# Reading the interface between PtsN and a helical minibinder

A histidine on a β-strand lay at the heart of this site, between a set of loops and a helical face that mixed hydrophobic and charged side chains. The target was the PTS IIA-like nitrogen-regulatory protein PtsN from Leptotrichiaceae, and the binder was a 66-residue design that met it with two helices. All structures and binding changes here were computed predictions, and none was observed in an experiment.

Target sequence: MSIKLCDEKVFFENLEVSNKNELFEFIVENLVKLERIEKPQRILQKFHEKESELTTFLGSKFAIPHLKSTKVLENTIVFIRLKNPLIWNEEGDMAKYICAVLVKPRYDDLYIDILMSLSRNIIDSNKANILKHSENKEEVLMLLNKIY

Starting binder: GLEKMLERAYERQVYVEKVFAMARKLSNGKDAKRALKFFRHVRGEVKDEIKKIERRMKEERARNGN

The two are predicted to dock like this:
Amino acid sequence: MSIKLCDEKVFFENLEVSNKNELFEFIVENLVKLERIEKPQRILQKFHEKESELTTFLGSKFAIPHLKSTKVLENTIVFIRLKNPLIWNEEGDMAKYICAVLVKPRYDDLYIDILMSLSRNIIDSNKANILKHSENKEEVLMLLNKIY
Amino acid sequence: GLEKMLERAYERQVYVEKVFAMARKLSNGKDAKRALKFFRHVRGEVKDEIKKIERRMKEERARNGN
Repeated sequence: MSIKLCDEKVFFENLEVSNKNELFEFIVENLVKLERIEKPQRILQKFHEKESELTTFLGSKFAIPHLKSTKVLENTIVFIRLKNPLIWNEEGDMAKYICAVLVKPRYDDLYIDILMSLSRNIIDSNKANILKHSENKEEVLMLLNKIY
Repeated sequence: GLEKMLERAYERQVYVEKVFAMARKLSNGKDAKRALKFFRHVRGEVKDEIKKIERRMKEERARNGN
């Protein structure tokens, strides 16, 4: 049975932003309005901290920025199809499809399960194609919410 | 409790290795390289989780005189 981590309120298409910071600002602004996070500047800082630790680029134009914080009120996957790809890292990888993962810090660590399930779907070329291109939102949301 | 958390963490470790093997089989070499790098990060997080749980269990046994 799927856990509801992503819904239509956090599914964005054709988003125009100029850089990764603007992308994170967009995410944080929307999540605070939806009451899914508090302390938006703290969450913004955490996004940047994770990006400086290690790559969040998965390949095939997908990036999975991710964080755990006590300031997360509801575990959420934000899915974004950018209008134009962004330079994601110093290697010059271009990201167009963003799956941002924000979770509460729990000792049961659902965070790792979400990251593994999501990335497993992305490395499957058929499922990646659905995430990139399907106009059927329910199909896309079903994949994003599937935890193995 | 701590024992159940450790059991779940070992299950994640087994699962991470299965997903890692899937990434190795990708035919596109650049995609495989990026995916393996990402999964190495996740594998490291699972290992760190296990070490944290094991340390807490050892500390708890020492307090209890085991």

Every swap was made in the binder. Each mutant was built on and compared with the template, meaning the best design up to that point.

## Helix 2 and the target's loops

With F38H and E49K, predicted binding worsened sharply. Binder Phe38 had nestled among target Thr56, Leu58, Ile64, His66 and Ser119, while binder Glu49 had sat near the like-charged target Asp109. A smaller, more polar histidine plausibly suited that largely hydrophobic pocket poorly. However, the mutant could not be placed reliably on the target, so neither swap could be blamed from its contacts. The starting design remained the template.

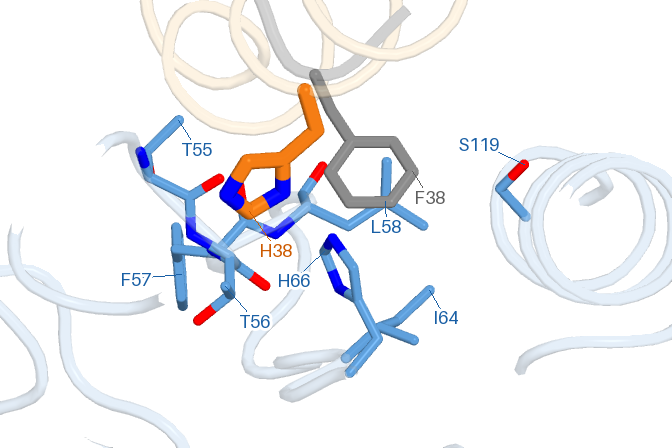
F38H, overlaid on the earlier pose, near target Leu58, Ile64 and His66, with the old side chain gray, the new one orange and target residues blue. The close-ups each come from a single predicted structure, whose polar contacts are dashed; only those that persist from model to model count as bonds in the text.

The binder was next altered by K37R and E49L, and its modelled grip tightened. Lys37 had touched target Thr55 and paired with Glu91, whereas arginine lay against target Leu54 and bridged both Glu91 and Asp93. Leu49 removed the acid near target Asp109 and rested on Ile112. Better charge pairing and added hydrophobic contact were both credible causes, and the pair went forward into the template.

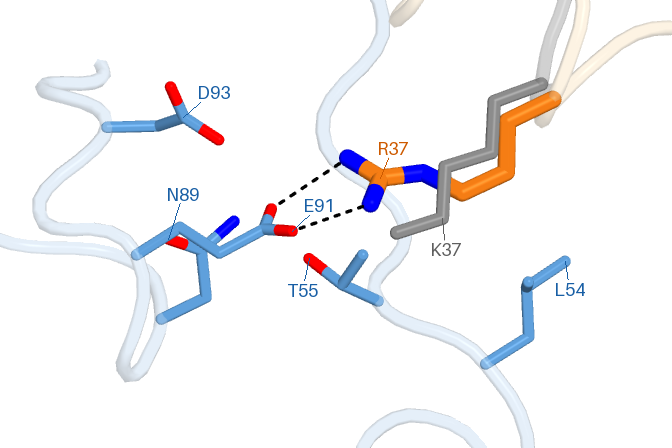
K37R with target Leu54, Thr55, Glu91 and Asp93.

The computed call for R37Y with F38M was a large loss. Tyr37 leaned on target Phe57 and Leu58 but could not replace arginine's salt bridges. Met38 kept target Leu58 and Ile64 while losing His66 and Ser119, and binder His41 lost its hydrogen bond to that same histidine. The missing charge, the missing ring at 38 or both could have been responsible, and neither swap was kept.

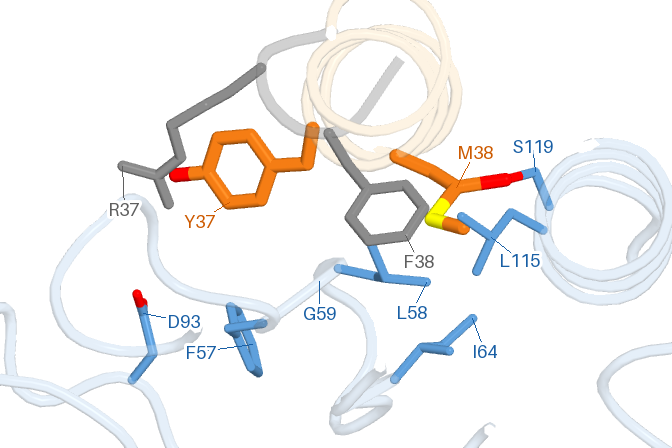
F38M and R37Y with target Phe57, Leu58, Ile64 and Asp93.

## The face around target Met116 and Ile112

V19L seemed to help predicted binding. Val19 had only grazed target Ile123, while the longer leucine reached Met116 and Arg120 on the target helix. It probably filled space that valine left open, although binder Val16 lost its own contact with Met116. As a lone swap, V19L could take the credit, and it joined the template.

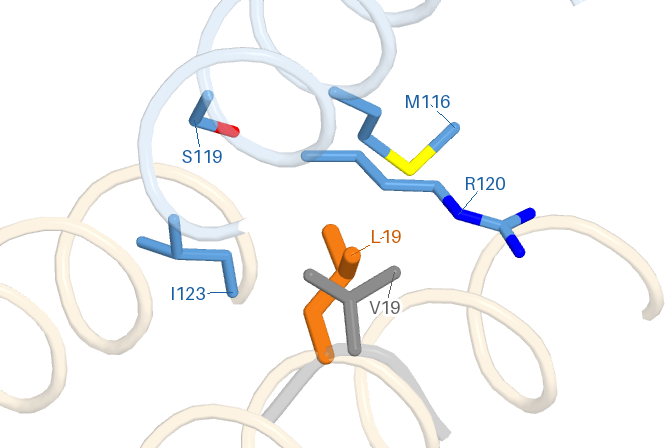
V19L with target Met116, Arg120 and Ile123.

For the Y15G and K30Y mutant, binding was expected to persist unchanged. Glycine gave up the tyrosine's contact with target Tyr148 and scarcely reached Met116, while Tyr30 replaced a salt bridge to target Asp93 with a hydrogen bond. New contacts from binder Val16 and Leu19 may have compensated. The template stayed as it was.

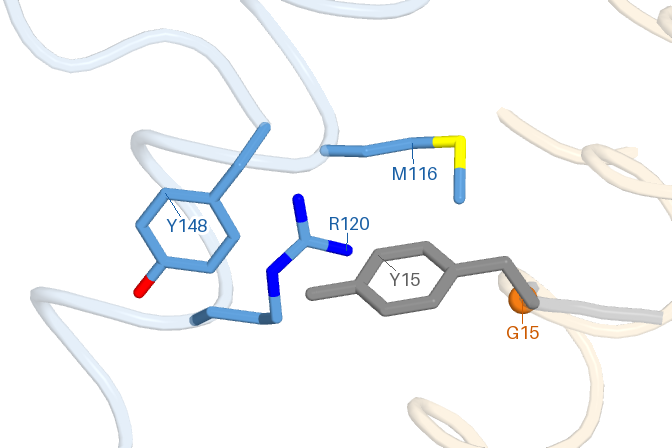
Y15G with target Met116, Arg120 and Tyr148.

Predicted binding held with E45P. Proline touched target Ile112, as glutamate had. Since proline usually strains a helix, this tolerance was notable, and it suggested that the acid contributed little. The swap was not adopted.

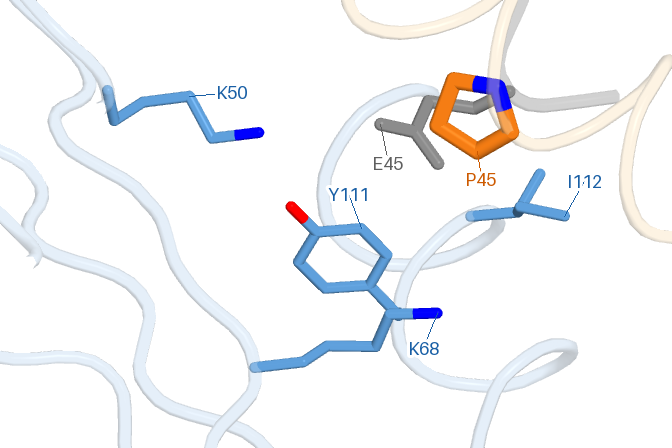
E45P with target Lys50, Lys68, Tyr111 and Ile112.

R12Y and K52N were introduced together, and the computed grip loosened. Arg12 had formed salt bridges with target Asp109 and Asp113. Tyrosine hydrogen-bonded to both residues and lay along target Ile112 and Met116, but offered no charge. Asn52 also gave up a salt bridge, to target Asp108. Removing positive charge opposite this acidic patch was the likely cost, and both swaps were dropped.

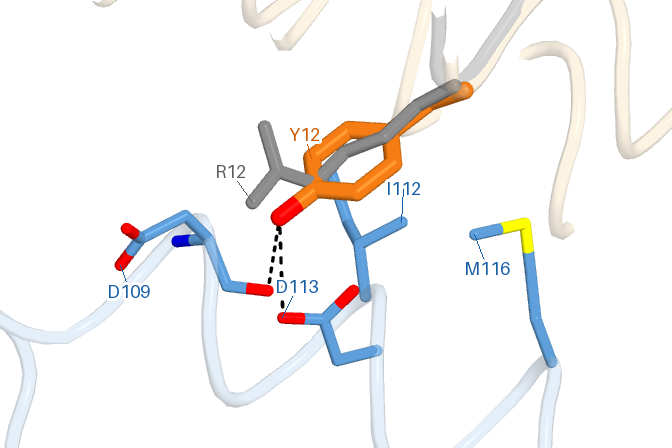
R12Y with target Asp109, Ile112, Asp113 and Met116.

## The pocket by target His66 and its rim

The prediction for F38I was a loss. Isoleucine touched target Thr56 and Leu58 but no longer reached Ile64, His66 or Ser119. This mutant isolated position 38 and suggested that a short, branched side chain could not fill the pocket as an aromatic ring did. Phe38 stayed.

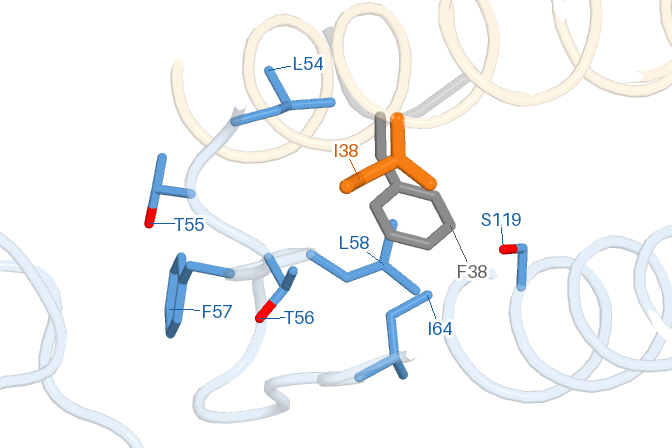
F38I with target Thr56, Leu58, Ile64 and Ser119.

F39L with E45L appeared to help modelled binding. Leu39 only brushed target Ser119 and Ile123, where phenylalanine had made fuller contact. Leu45 kept target Ile112 and added Tyr111, and binder Ala35 settled against target Ile123. The broader hydrophobic contact at 45 offered one explanation, but the smaller residue at 39 may also have let the helix sit better. Both entered the template.

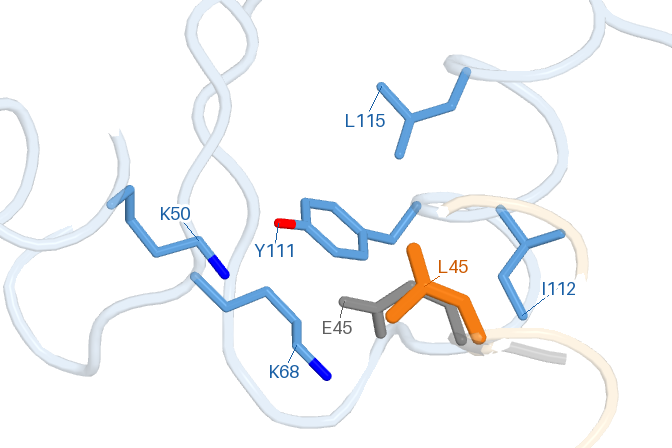
E45L with target Tyr111, Ile112 and Leu115.

For the R34K and A35Q mutant, predicted binding stayed about level. Lys34 preserved arginine's contacts with target Phe57 and Asp93 and added Leu58, Gly59 and a salt bridge to Glu91. Gln35, like alanine, touched target Ile123 and hydrogen-bonded to the Leu58 backbone. Binder Lys30 and Arg37 lost their bridges to target Asp93, so the charge pairing seemed merely redistributed. Neither swap was retained.

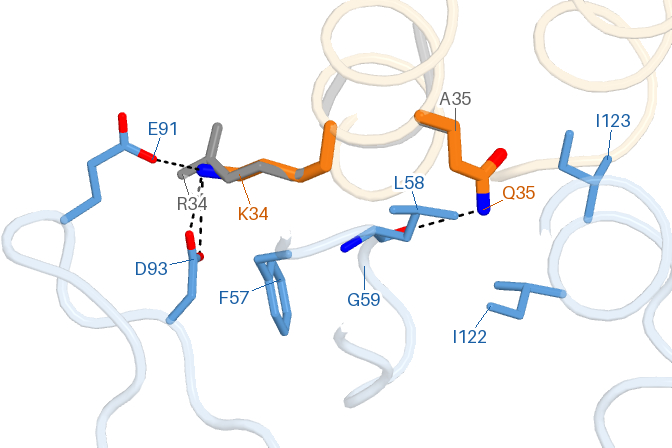
R34K and A35Q with target Phe57, Leu58, Glu91, Asp93 and Ile123.

Computed binding held with L39V. Leucine had only skimmed target Ser119 and Ile123, and valine still skimmed the latter, so there was apparently little to lose. The template kept Leu39.

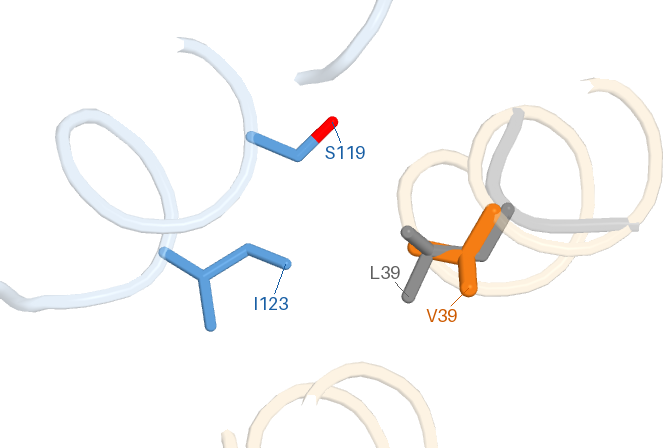
L39V with target Ser119 and Ile123.

The binder was then changed by Y15I and L45Y, which left its predicted grip much as it was. Ile15 maintained the contacts with target Met116 and Tyr148. Tyr45 traded target Tyr111 for Leu115 and hydrogen-bonded to Lys50 and His66, but binder His41 lost its own bond to His66. These exchanges may have cancelled out, and the template was unchanged.

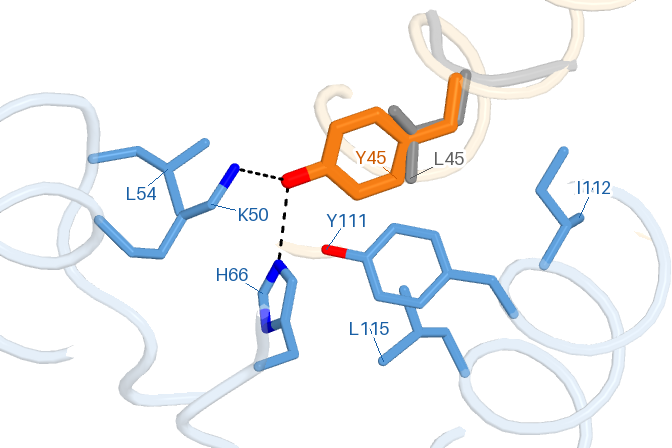
L45Y with target Lys50, His66, Ile112 and Leu115.

The modelled call for F38W with K52R was no change. Tryptophan retained phenylalanine's pocket contacts, reached target Leu115 and hydrogen-bonded to Ser119, while Arg52 kept the bridge to target Asp108. The pocket seemed to accept a larger ring, though contacts lost by binder Leu45 and Val46 may have offset any benefit. Neither swap went forward.

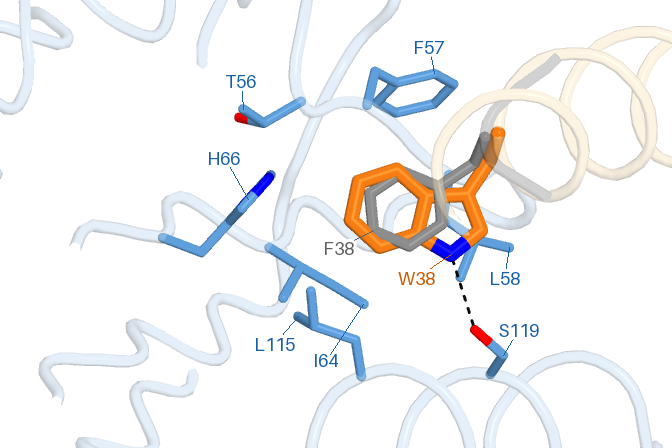
F38W with target Leu58, Ile64, His66, Leu115 and Ser119.

## The acidic edges of the site

K52A seemed not to matter for predicted binding. Alanine lost the salt bridge to target Asp108, a pairing that was probably exposed to water and worth little. In hindsight, this pointed to R12Y as the costlier partner of K52N, although that pair was tested on an earlier template. Lys52 remained.

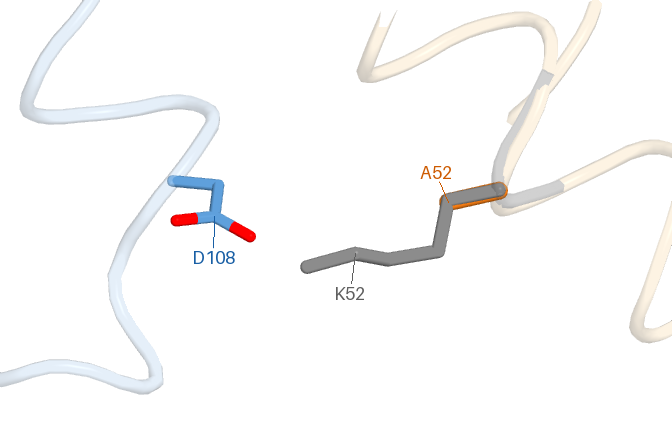
K52A with target Asp108.

For the L49Y and E54K mutant, binding was expected to stay about the same. Tyr49 extended from target Ile112 onto Asp108 and Asp109, while binder Arg12 lost its bridge to Asp109, perhaps an even trade. Position 54 made no lasting contact with either charge. The swaps were set aside.

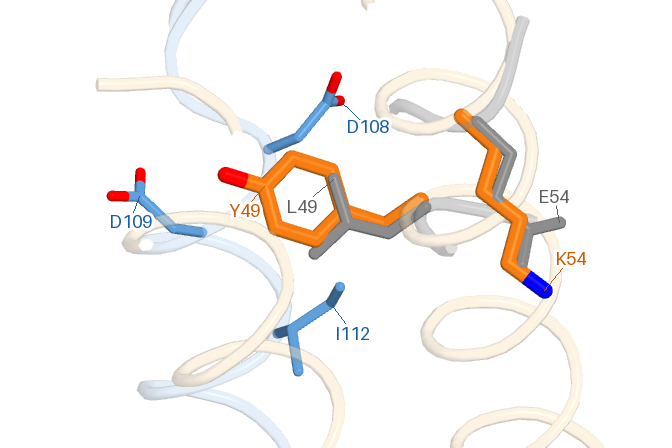
L49Y and E54K with target Asp108, Asp109 and Ile112.

With L49R and K52G, modelled binding held. Arg49 still lay against target Ile112 and paired with Asp109, while Gly52 surrendered the bridge to target Asp108. Leucine, tyrosine and arginine had thus all served at 49, possibly because each reached Ile112 without bringing a negative charge. The template did not change.

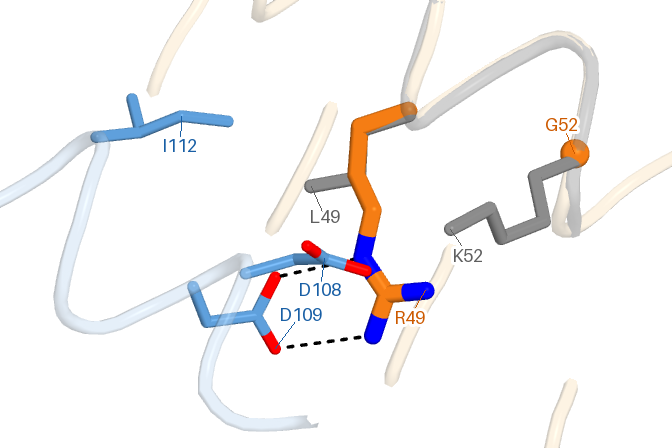
L49R and K52G with target Asp108, Asp109 and Ile112.

Altering the binder by K4Q and V46I kept its computed grip where it was. Neither lysine nor glutamine at 4 engaged the target steadily, and isoleucine at 46 met target Ile112 just as valine had. The extra carbon found no new partner, and neither swap was taken up.

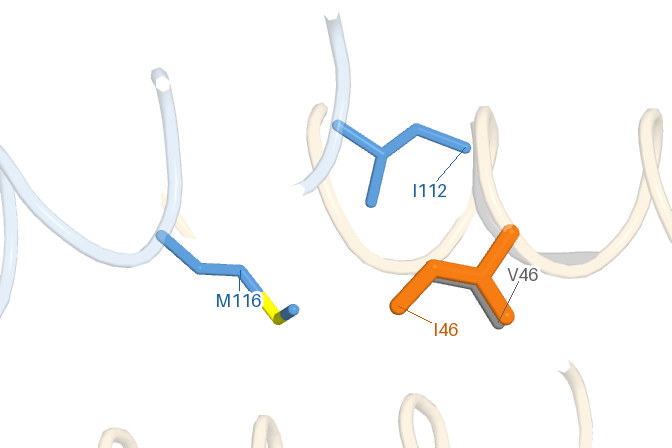
V46I with target Ile112 and Met116.

The predicted result for L19V with R34P was a loss. Val19 withdrew from target Met116 and barely reached Arg120, undoing an earlier gain. Pro34 lay against target Phe57, Leu58 and Gly59 but lacked the salt bridge to Asp93, which binder Lys30 also lost. The shorter residue at 19 probably contributed, while proline's share could not be separated. Both were rejected.

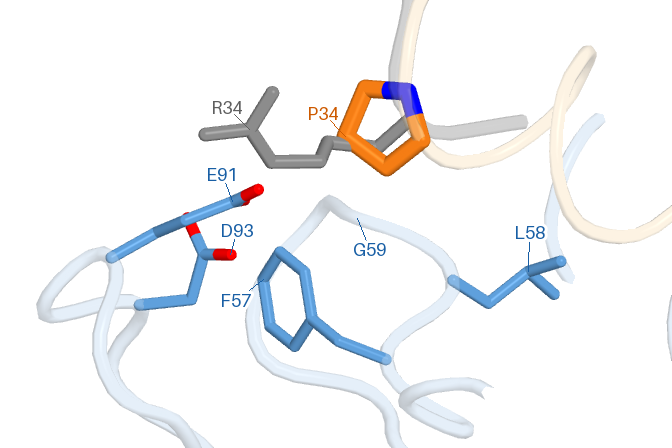
R34P with target Phe57, Leu58, Gly59 and Asp93.

## The whole interface

The best design carried V19L, K37R, F39L, E45L and E49L. It was predicted to bind far better than the start, with a confidently modelled interface.

Best binder: GLEKMLERAYERQVYVEKLFAMARKLSNGKDAKRALRFLRHVRGLVKDLIKKIERRMKEERARNGN

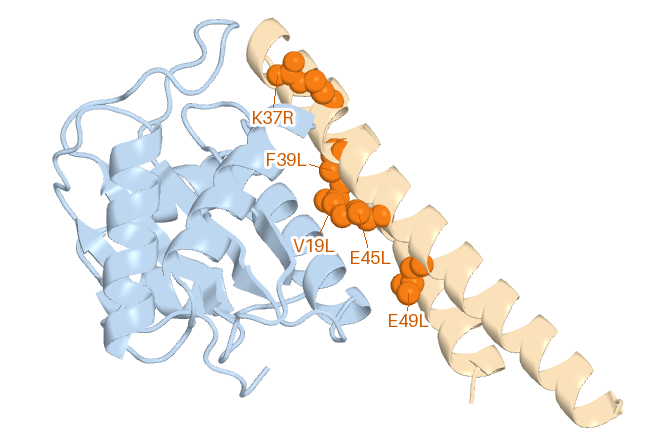
The whole complex, with the target pale blue, the binder pale orange and side chains that differ from the start as orange spheres.

The predictions favored a large aromatic side chain at binder position 38, phenylalanine or tryptophan, in the pocket formed by target Leu58, Ile64 and His66. They also favored leucine at 19, long enough to reach target Met116 and Arg120. Evidence from paired swaps supported positive charges at binder 12, facing target Asp109 and Asp113, and at binder 34 and 37, facing target Glu91 and Asp93. It likewise supported non-acidic side chains such as leucine at binder 45 and 49, covering target Ile112.

Binder positions 15, 39, 46 and 52 tolerated change, and extra contacts alone often bought nothing. The predictions argued against shrinking the residue at 38, shortening Leu19, or removing the positive charges at 12, 34 and 37.